Biochemist: The target is a DNA-binding helix-turn-helix protein from Leptospira: MLEGIDLEKVKTKLNHFLDSKGFIDEELRLPDFATDVGLTTHQASYYLNRYLNMSFTDFLQFHRINEVKNMIRINANFNLLNIALECGFNSPSSFHRACIKFTGKSPRDLKKDIFSNESSSNTIPQKPKTQSDSFKDVDS

The starting nanobody is: QLQLVESGGGLVQAGGSMRLSCAASRNVTYYDTGWHRQAPGKQRELVAKIEFVKESYADSVKGRFTISRDNTKNTVYLQMNSLKVEDTAVYYCAAREQNDRNGYWGQGTQVTVSS

Co-folded model of the target and the binder:
Amino acid sequence: MLEGIDLEKVKTKLNHFLDSKGFIDEELRLPDFATDVGLTTHQASYYLNRYLNMSFTDFLQFHRINEVKNMIRINANFNLLNIALECGFNSPSSFHRACIKFTGKSPRDLKKDIFSNESSSNTIPQKPKTQSDSFKDVDS
Amino acid sequence: QLQLVESGGGLVQAGGSMRLSCAASRNVTYYDTGWHRQAPGKQRELVAKIEFVKESYADSVKGRFTISRDNTKNTVYLQMNSLKVEDTAVYYCAAREQNDRNGYWGQGTQVTVSS
Repeated sequence: MLEGIDLEKVKTKLNHFLDSKGFIDEELRLPDFATDVGLTTHQASYYLNRYLNMSFTDFLQFHRINEVKNMIRINANFNLLNIALECGFNSPSSFHRACIKFTGKSPRDLKKDIFSNESSSNTIPQKPKTQSDSFKDVDS
Repeated sequence: QLQLVESGGGLVQAGGSMRLSCAASRNVTYYDTGWHRQAPGKQRELVAKIEFVKESYADSVKGRFTISRDNTKNTVYLQMNSLKVEDTAVYYCAAREQNDRNGYWGQGTQVTVSS
């Protein structure tokens, strides 16, 4: 329990951390993250595990993979390992494992899948399959 | 594949309250999750969503509906208070991987608000 902690303030600081892409710093450690969100290290670990059901490692890798997806969409010519380094991964193997864990795809298959979808439609905002203002089902 | 199962719908009088639940087959922390509704003859519309930790609502339900999530139970909730006849619709739970085109929908649950 985070007694005496204003959880809305923590959420606000967490959103600032994410908006500034604090997760791309490959040297970021849990105490640094804790400071950024106004918590002690123990409190930050508890917050991630209790409220978000995530380890700190999973939290970082999840957001780093989402940024990899963004960078792939921006430029098809970018080298995947360079993209991974820009997003805070420090080894090809950790990047590959995180890619599979959070997308179910190897880095190469993820890139292929993104450009297969982008070549069919690339307008922002858009209404088809992956619209940000609604969720679209795979037909049930 | 992520499976979503809604429950909690039914008949309620105007001014009443109802809570919808959406059980997910996997950890929903990694998904943008939300509720949509579709009234007869109308297009499906977003009601409320959670994008990681950010909650947002359609203007027509602000102050009356509350979306929440229990990540340890893989469940998303929609608390609906001060219900109006205009809230009558099939309510769908939805989830999508962040920055992904693919999404998942539940089968829907009918909510009927009688005057």

Structural biologist: Every structure and every effect on binding we discuss is computed rather than measured.

Biochemist: Take G103->T in the binder's CDR3, where glycine has no steady contact. Claim: this variant binds better than the start. Agree or disagree?

Structural biologist: Agree, it is predicted to bind better and becomes the incumbent. The threonine hydrogen-bonds to target S134. The pose shifts: binder H36 and K49 gain hydrogen bonds to the backbone of target S134 and F135, respectively, while some packing is lost and binder D59 nears the like-charged target D139. Securing this target loop probably outweighs those costs.

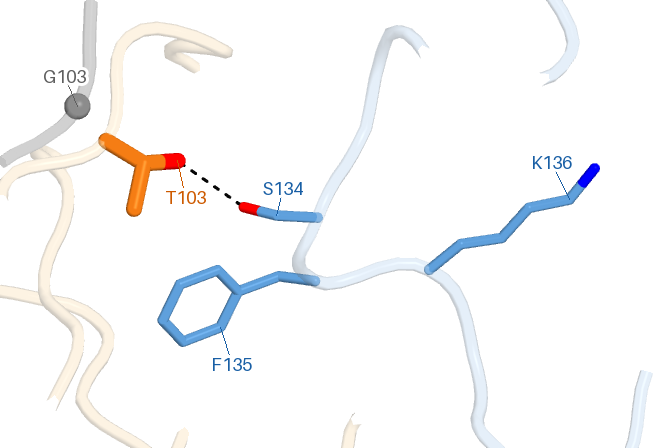
G103->T, with the old residue gray, the new one orange, and target S134, F135 and K136 blue. Dashes in these pictures mark polar contacts in a single prediction; the discussion ignores those that don't recur across predictions.

Biochemist: Binder E97, in CDR3, forms a salt bridge with target K69. How does E97->L fare against the incumbent?

Structural biologist: Far worse in the prediction, with no reliable placement on the target. Leucine cannot pair with lysine's charge, and this incumbent may depend on that pairing.

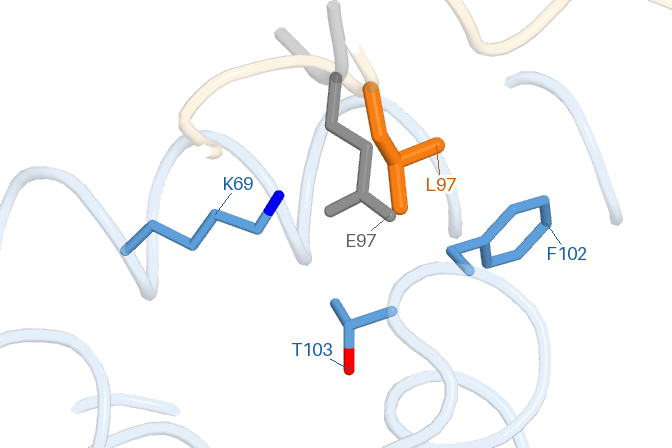
E97->L with target K69, F102 and T103.

Biochemist: Binder Y57, in CDR2, only grazes target V138. Should Y57->W be avoided?

Structural biologist: Not necessarily; it is predicted to be neutral, so tyrosine stays. Tryptophan also just brushes V138, and although binder V53 gains contact with target K11, the larger ring seems to add little.

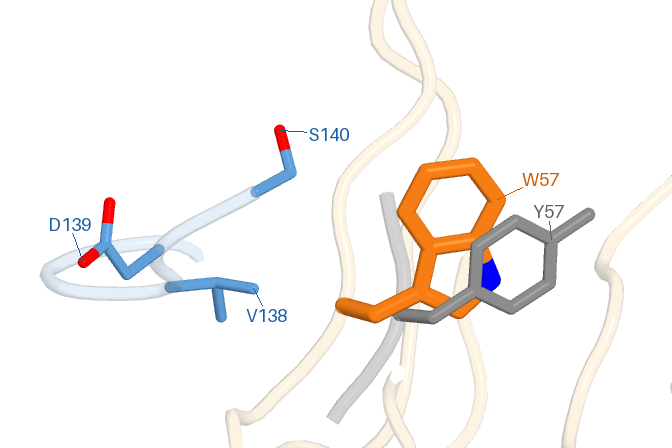
Y57->W with target V138, D139 and S140.

Biochemist: Claim: Y57->R, replacing that same lightly engaged tyrosine, beats the incumbent. Agree or disagree?

Structural biologist: Disagree; predicted binding is far worse, and the pose becomes uncertain. Such a faint contact hardly explains it. Since tryptophan is tolerated, an aromatic ring here may support the nanobody's own structure.

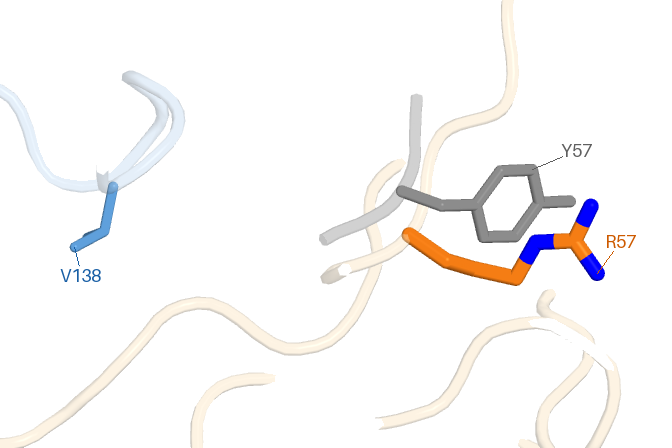
Y57->R with target V138.

Biochemist: In CDR1, binder Y30 rests against target M54, F62 and F102. How does Y30->F compare?

Structural biologist: It is predicted to fare far worse, with no convincing bound arrangement. Only the hydroxyl is removed, so that group seems to matter, though the contacts don't reveal why.

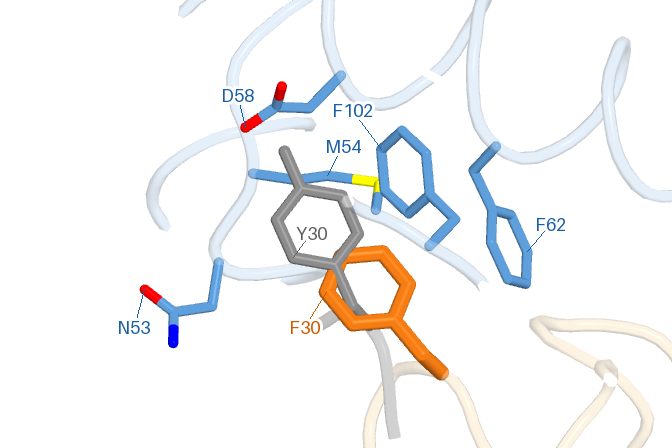
Y30->F with target N53, M54, D58, F62 and F102.

Biochemist: Binder R101, in CDR3, skims target K129, S132 and D133. Should R101->L be avoided?

Structural biologist: Yes, predicted binding drops. Leucine lies against target E118 instead. These polar surroundings probably suit a flexible, charged side chain better than a hydrophobic one.

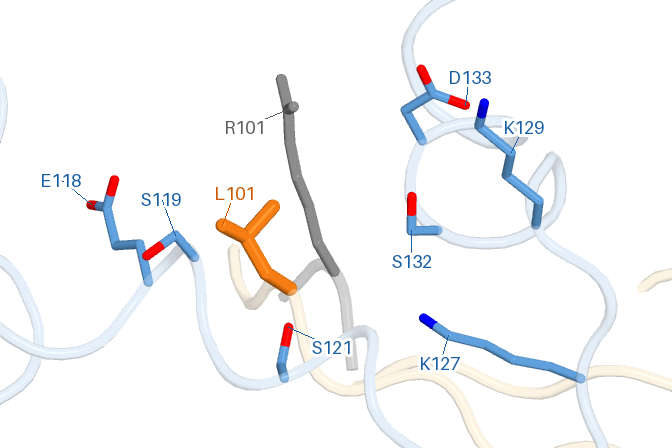
R101->L with target residues including E118, K129, S132 and D133.

Biochemist: Binder R96, also in CDR3, forms a salt bridge with target D133 and leans on target F135. Claim: R96->P improves binding. Agree or disagree?

Structural biologist: Disagree; it is predicted to bind far worse and finds no clear pose. Proline gives up the charge and long side chain, and its ring may also distort the backbone at the base of CDR3.

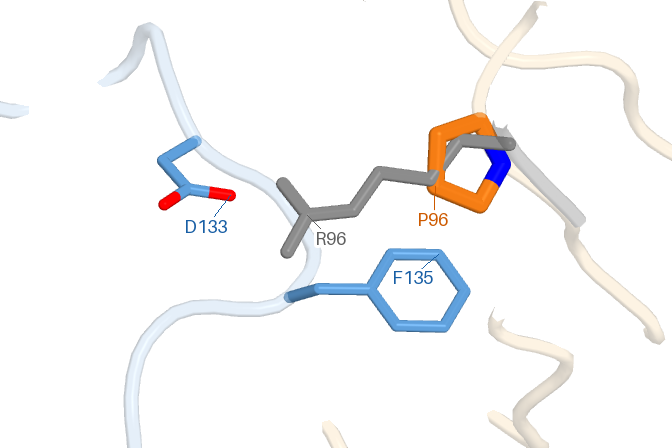
R96->P laid onto the earlier design's pose, with target D133 and F135.

Biochemist: In CDR2, binder K49 lies against target F135, hydrogen-bonds to its backbone and pairs with target D137. How does K49->D fare?

Structural biologist: Far worse, as computed, with no dependable pose. Aspartate is probably too short to reach the ring, cannot donate that hydrogen bond, and would be expected to repel D137.

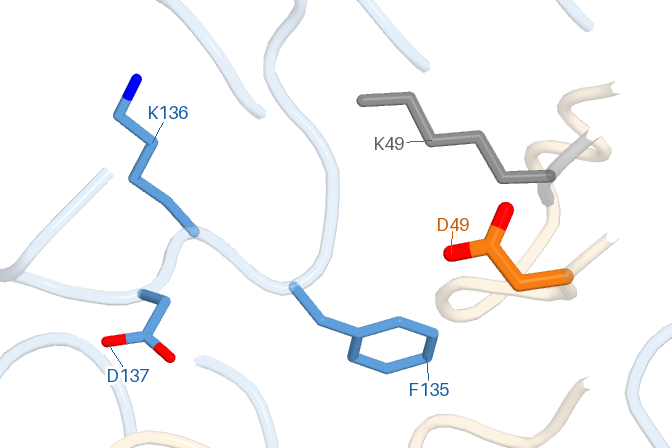
K49->D with target F135, K136 and D137.

Biochemist: Binder N102, in CDR3, has no consistent partner on the target. Should N102->L be avoided?

Structural biologist: Yes, predicted binding falls sharply, and the complex is poorly defined. Target contacts don't explain this; asparagine may help CDR3 keep its shape.

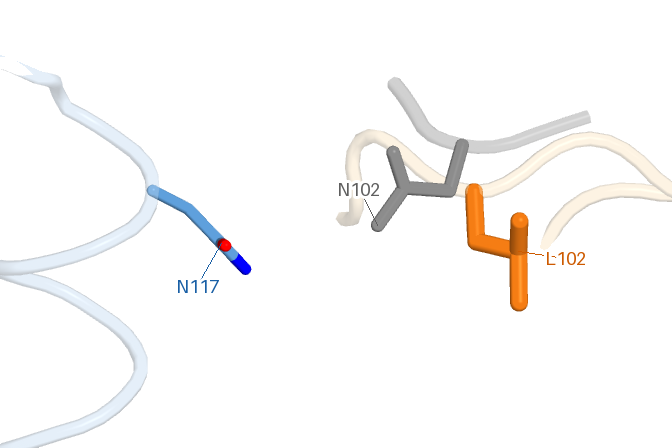
N102->L laid onto the earlier design's pose, with target N117.

Biochemist: Binder G34, in CDR1, just reaches target F135. Claim: G34->F makes a better binder. Agree or disagree?

Structural biologist: Disagree; the prediction is far worse, without a trustworthy pose. Glycine probably leaves room for F135, and a bulky ring could take that space or crowd neighbouring binder residues.

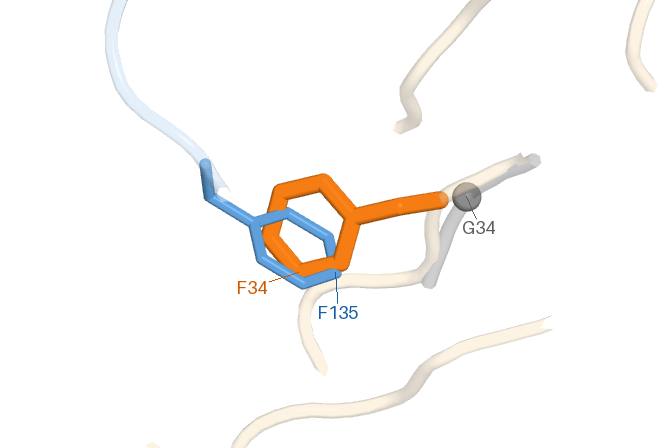
G34->F laid onto the earlier design's pose, with target F135.

Biochemist: Binder T29, in CDR1, hydrogen-bonds to the backbone of target L52 and touches target M54. How does T29->V fare?

Structural biologist: It is predicted to fare better and becomes the incumbent, retaining G103->T. Valine loses the hydrogen bond but stays against M54. Elsewhere, binder V53 gains contact with target K11, while binder Q98 loses contact with target F62. A methyl in place of the hydroxyl probably suits this hydrophobic patch while preserving the side chain's shape.

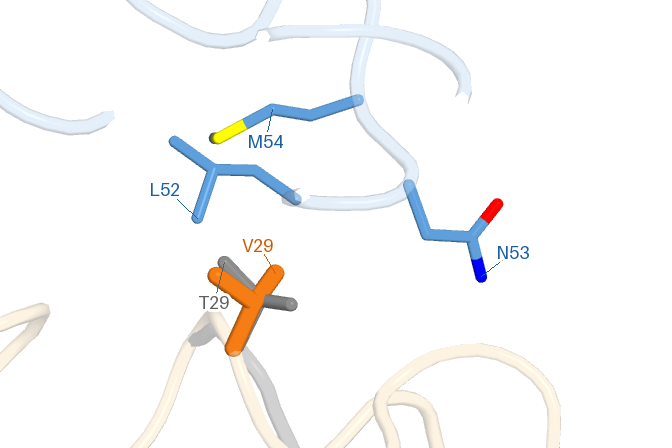
T29->V with target L52, N53 and M54.

Biochemist: Binder K54, in CDR2, lies along target N15 and forms a salt bridge with target D19. Should K54->H be avoided?

Structural biologist: Yes, modelled binding drops steeply. Histidine scarcely reaches N15, and the salt bridge is gone. This target helix seems to need lysine's length and positive charge.

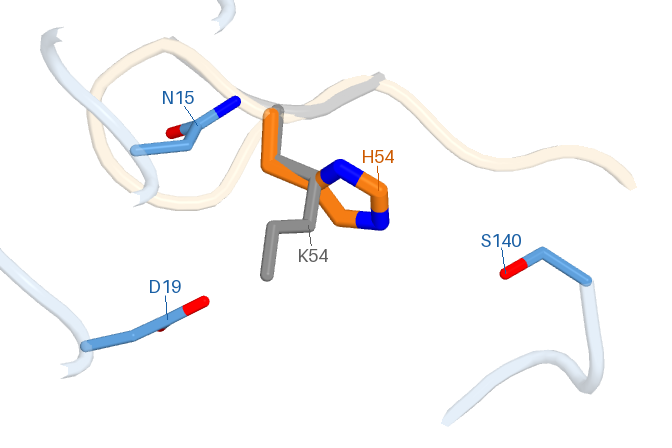
K54->H with target N15, D19 and S140.

Biochemist: Binder A58, in CDR2, makes glancing contact with target V138. Claim: A58->R beats the incumbent. Agree or disagree?

Structural biologist: Disagree; they are predicted to be about equal, so alanine stays. Arginine only brushes target V138 and D139, forming no salt bridge, which may be why its charge adds little. Binder V29 and D59 gain packing against target L52 and D139, respectively, without evident benefit.

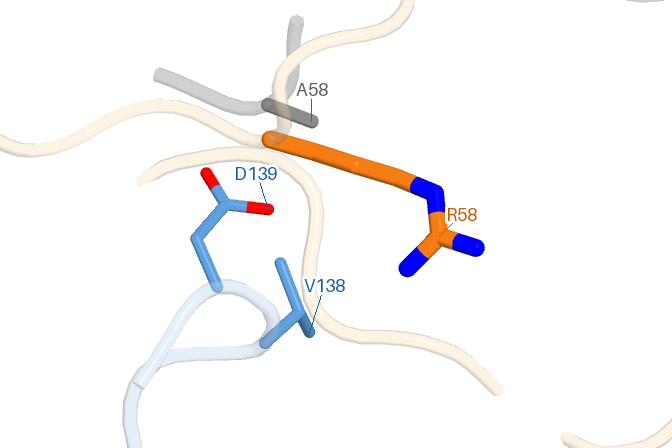
A58->R with target V138 and D139.

Biochemist: Return to binder R96, paired with target D133 and resting on target F135. How does R96->Y fare?

Structural biologist: Far worse by prediction, with no settled pose. Tyrosine lacks proline's backbone constraint yet also fails, suggesting that arginine's charge or flexible reach is what counts.

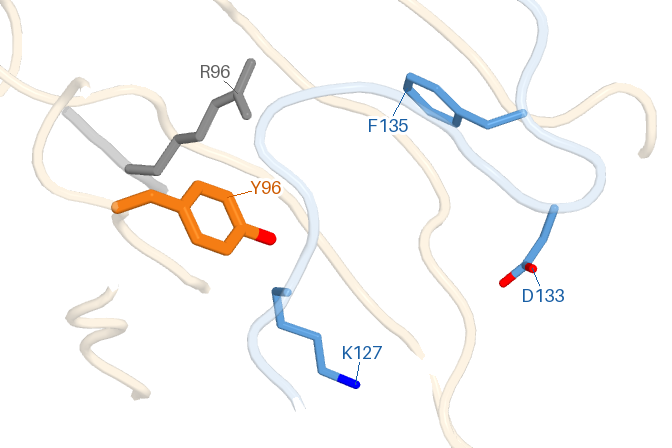
R96->Y with target K127, D133 and F135.

Biochemist: In the present incumbent, binder E97 only grazes target K69, F102 and T103. Should E97->L be avoided here?

Structural biologist: No, it boosts predicted binding and joins the incumbent. Leucine nestles against target T103. Binder Q98 gains a hydrogen bond to target N70, while binder N99 loses one to the backbone of target N66. This same mutation did far worse before T29->V, when glutamate still formed a salt bridge with target K69. With that bridge already absent, leucine probably adds packing at little cost.

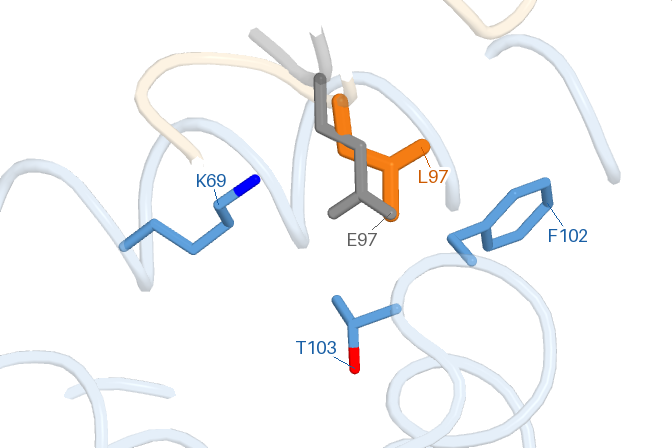
E97->L with target K69, F102 and T103.

Biochemist: Binder S56, in CDR2, sits against target V138 and hydrogen-bonds to the backbone of target D139. Claim: S56->P binds better. Agree or disagree?

Structural biologist: Disagree; it is predicted to bind far worse and cannot be placed reliably. Proline removes the hydroxyl and may bend the backbone away from the target's tail.

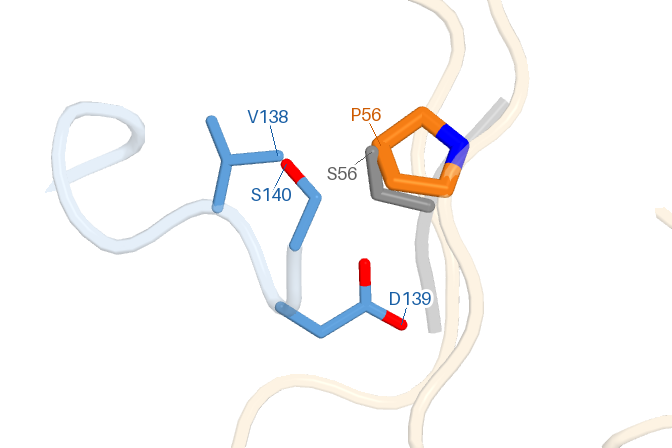
S56->P with target V138, D139 and S140.

Biochemist: Which variant is best overall?

Structural biologist: The one carrying G103->T, T29->V and E97->L. It is predicted to bind far better than the start, with a confidently modelled interface. Its sequence is: QLQLVESGGGLVQAGGSMRLSCAASRNVVYYDTGWHRQAPGKQRELVAKIEFVKESYADSVKGRFTISRDNTKNTVYLQMNSLKVEDTAVYYCAARLQNDRNTYWGQGTQVTVSS

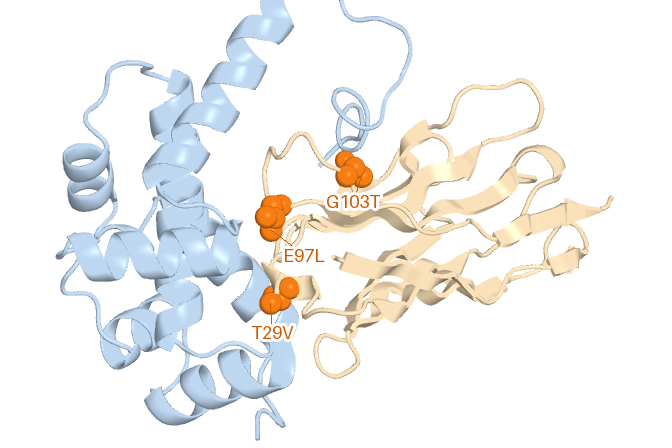
The whole final complex, with the target pale blue, the binder pale orange, and side chains that differ from the start as orange spheres.

Biochemist: What does this target want from a binder?

Structural biologist: The predictions favor nonpolar and aromatic side chains over the patch around target L52, M54 and F62. Binder V29, Y30 and F52 cover it, with valine preferred to threonine at 29 and tyrosine to phenylalanine at 30. Nearby, they favor a long, positive side chain at binder 54 to pair with target D19. Binder E55 pairs with target K11, though no variant tests it or binder F52.

Around target F135, they favor lysine at binder 49, arginine at 96 and space-saving glycine at 34. Small hydroxyl-bearing residues, binder T103 and S56, hydrogen-bond to the same target tail at S134 and D139. Binder Q98 and N99 supply polar contacts along the target helix from N66 to R73, and leucine is favored at binder 97, but only with binder V29 in place.

They argue against reversing the charge at binder 49, adding bulk at 34, putting proline at 56 or 96, and placing leucine at 101 or 102. Sparse contact does not make a position free to change: binder 58 tolerates arginine, but its neighbour 57 appears to need an aromatic ring.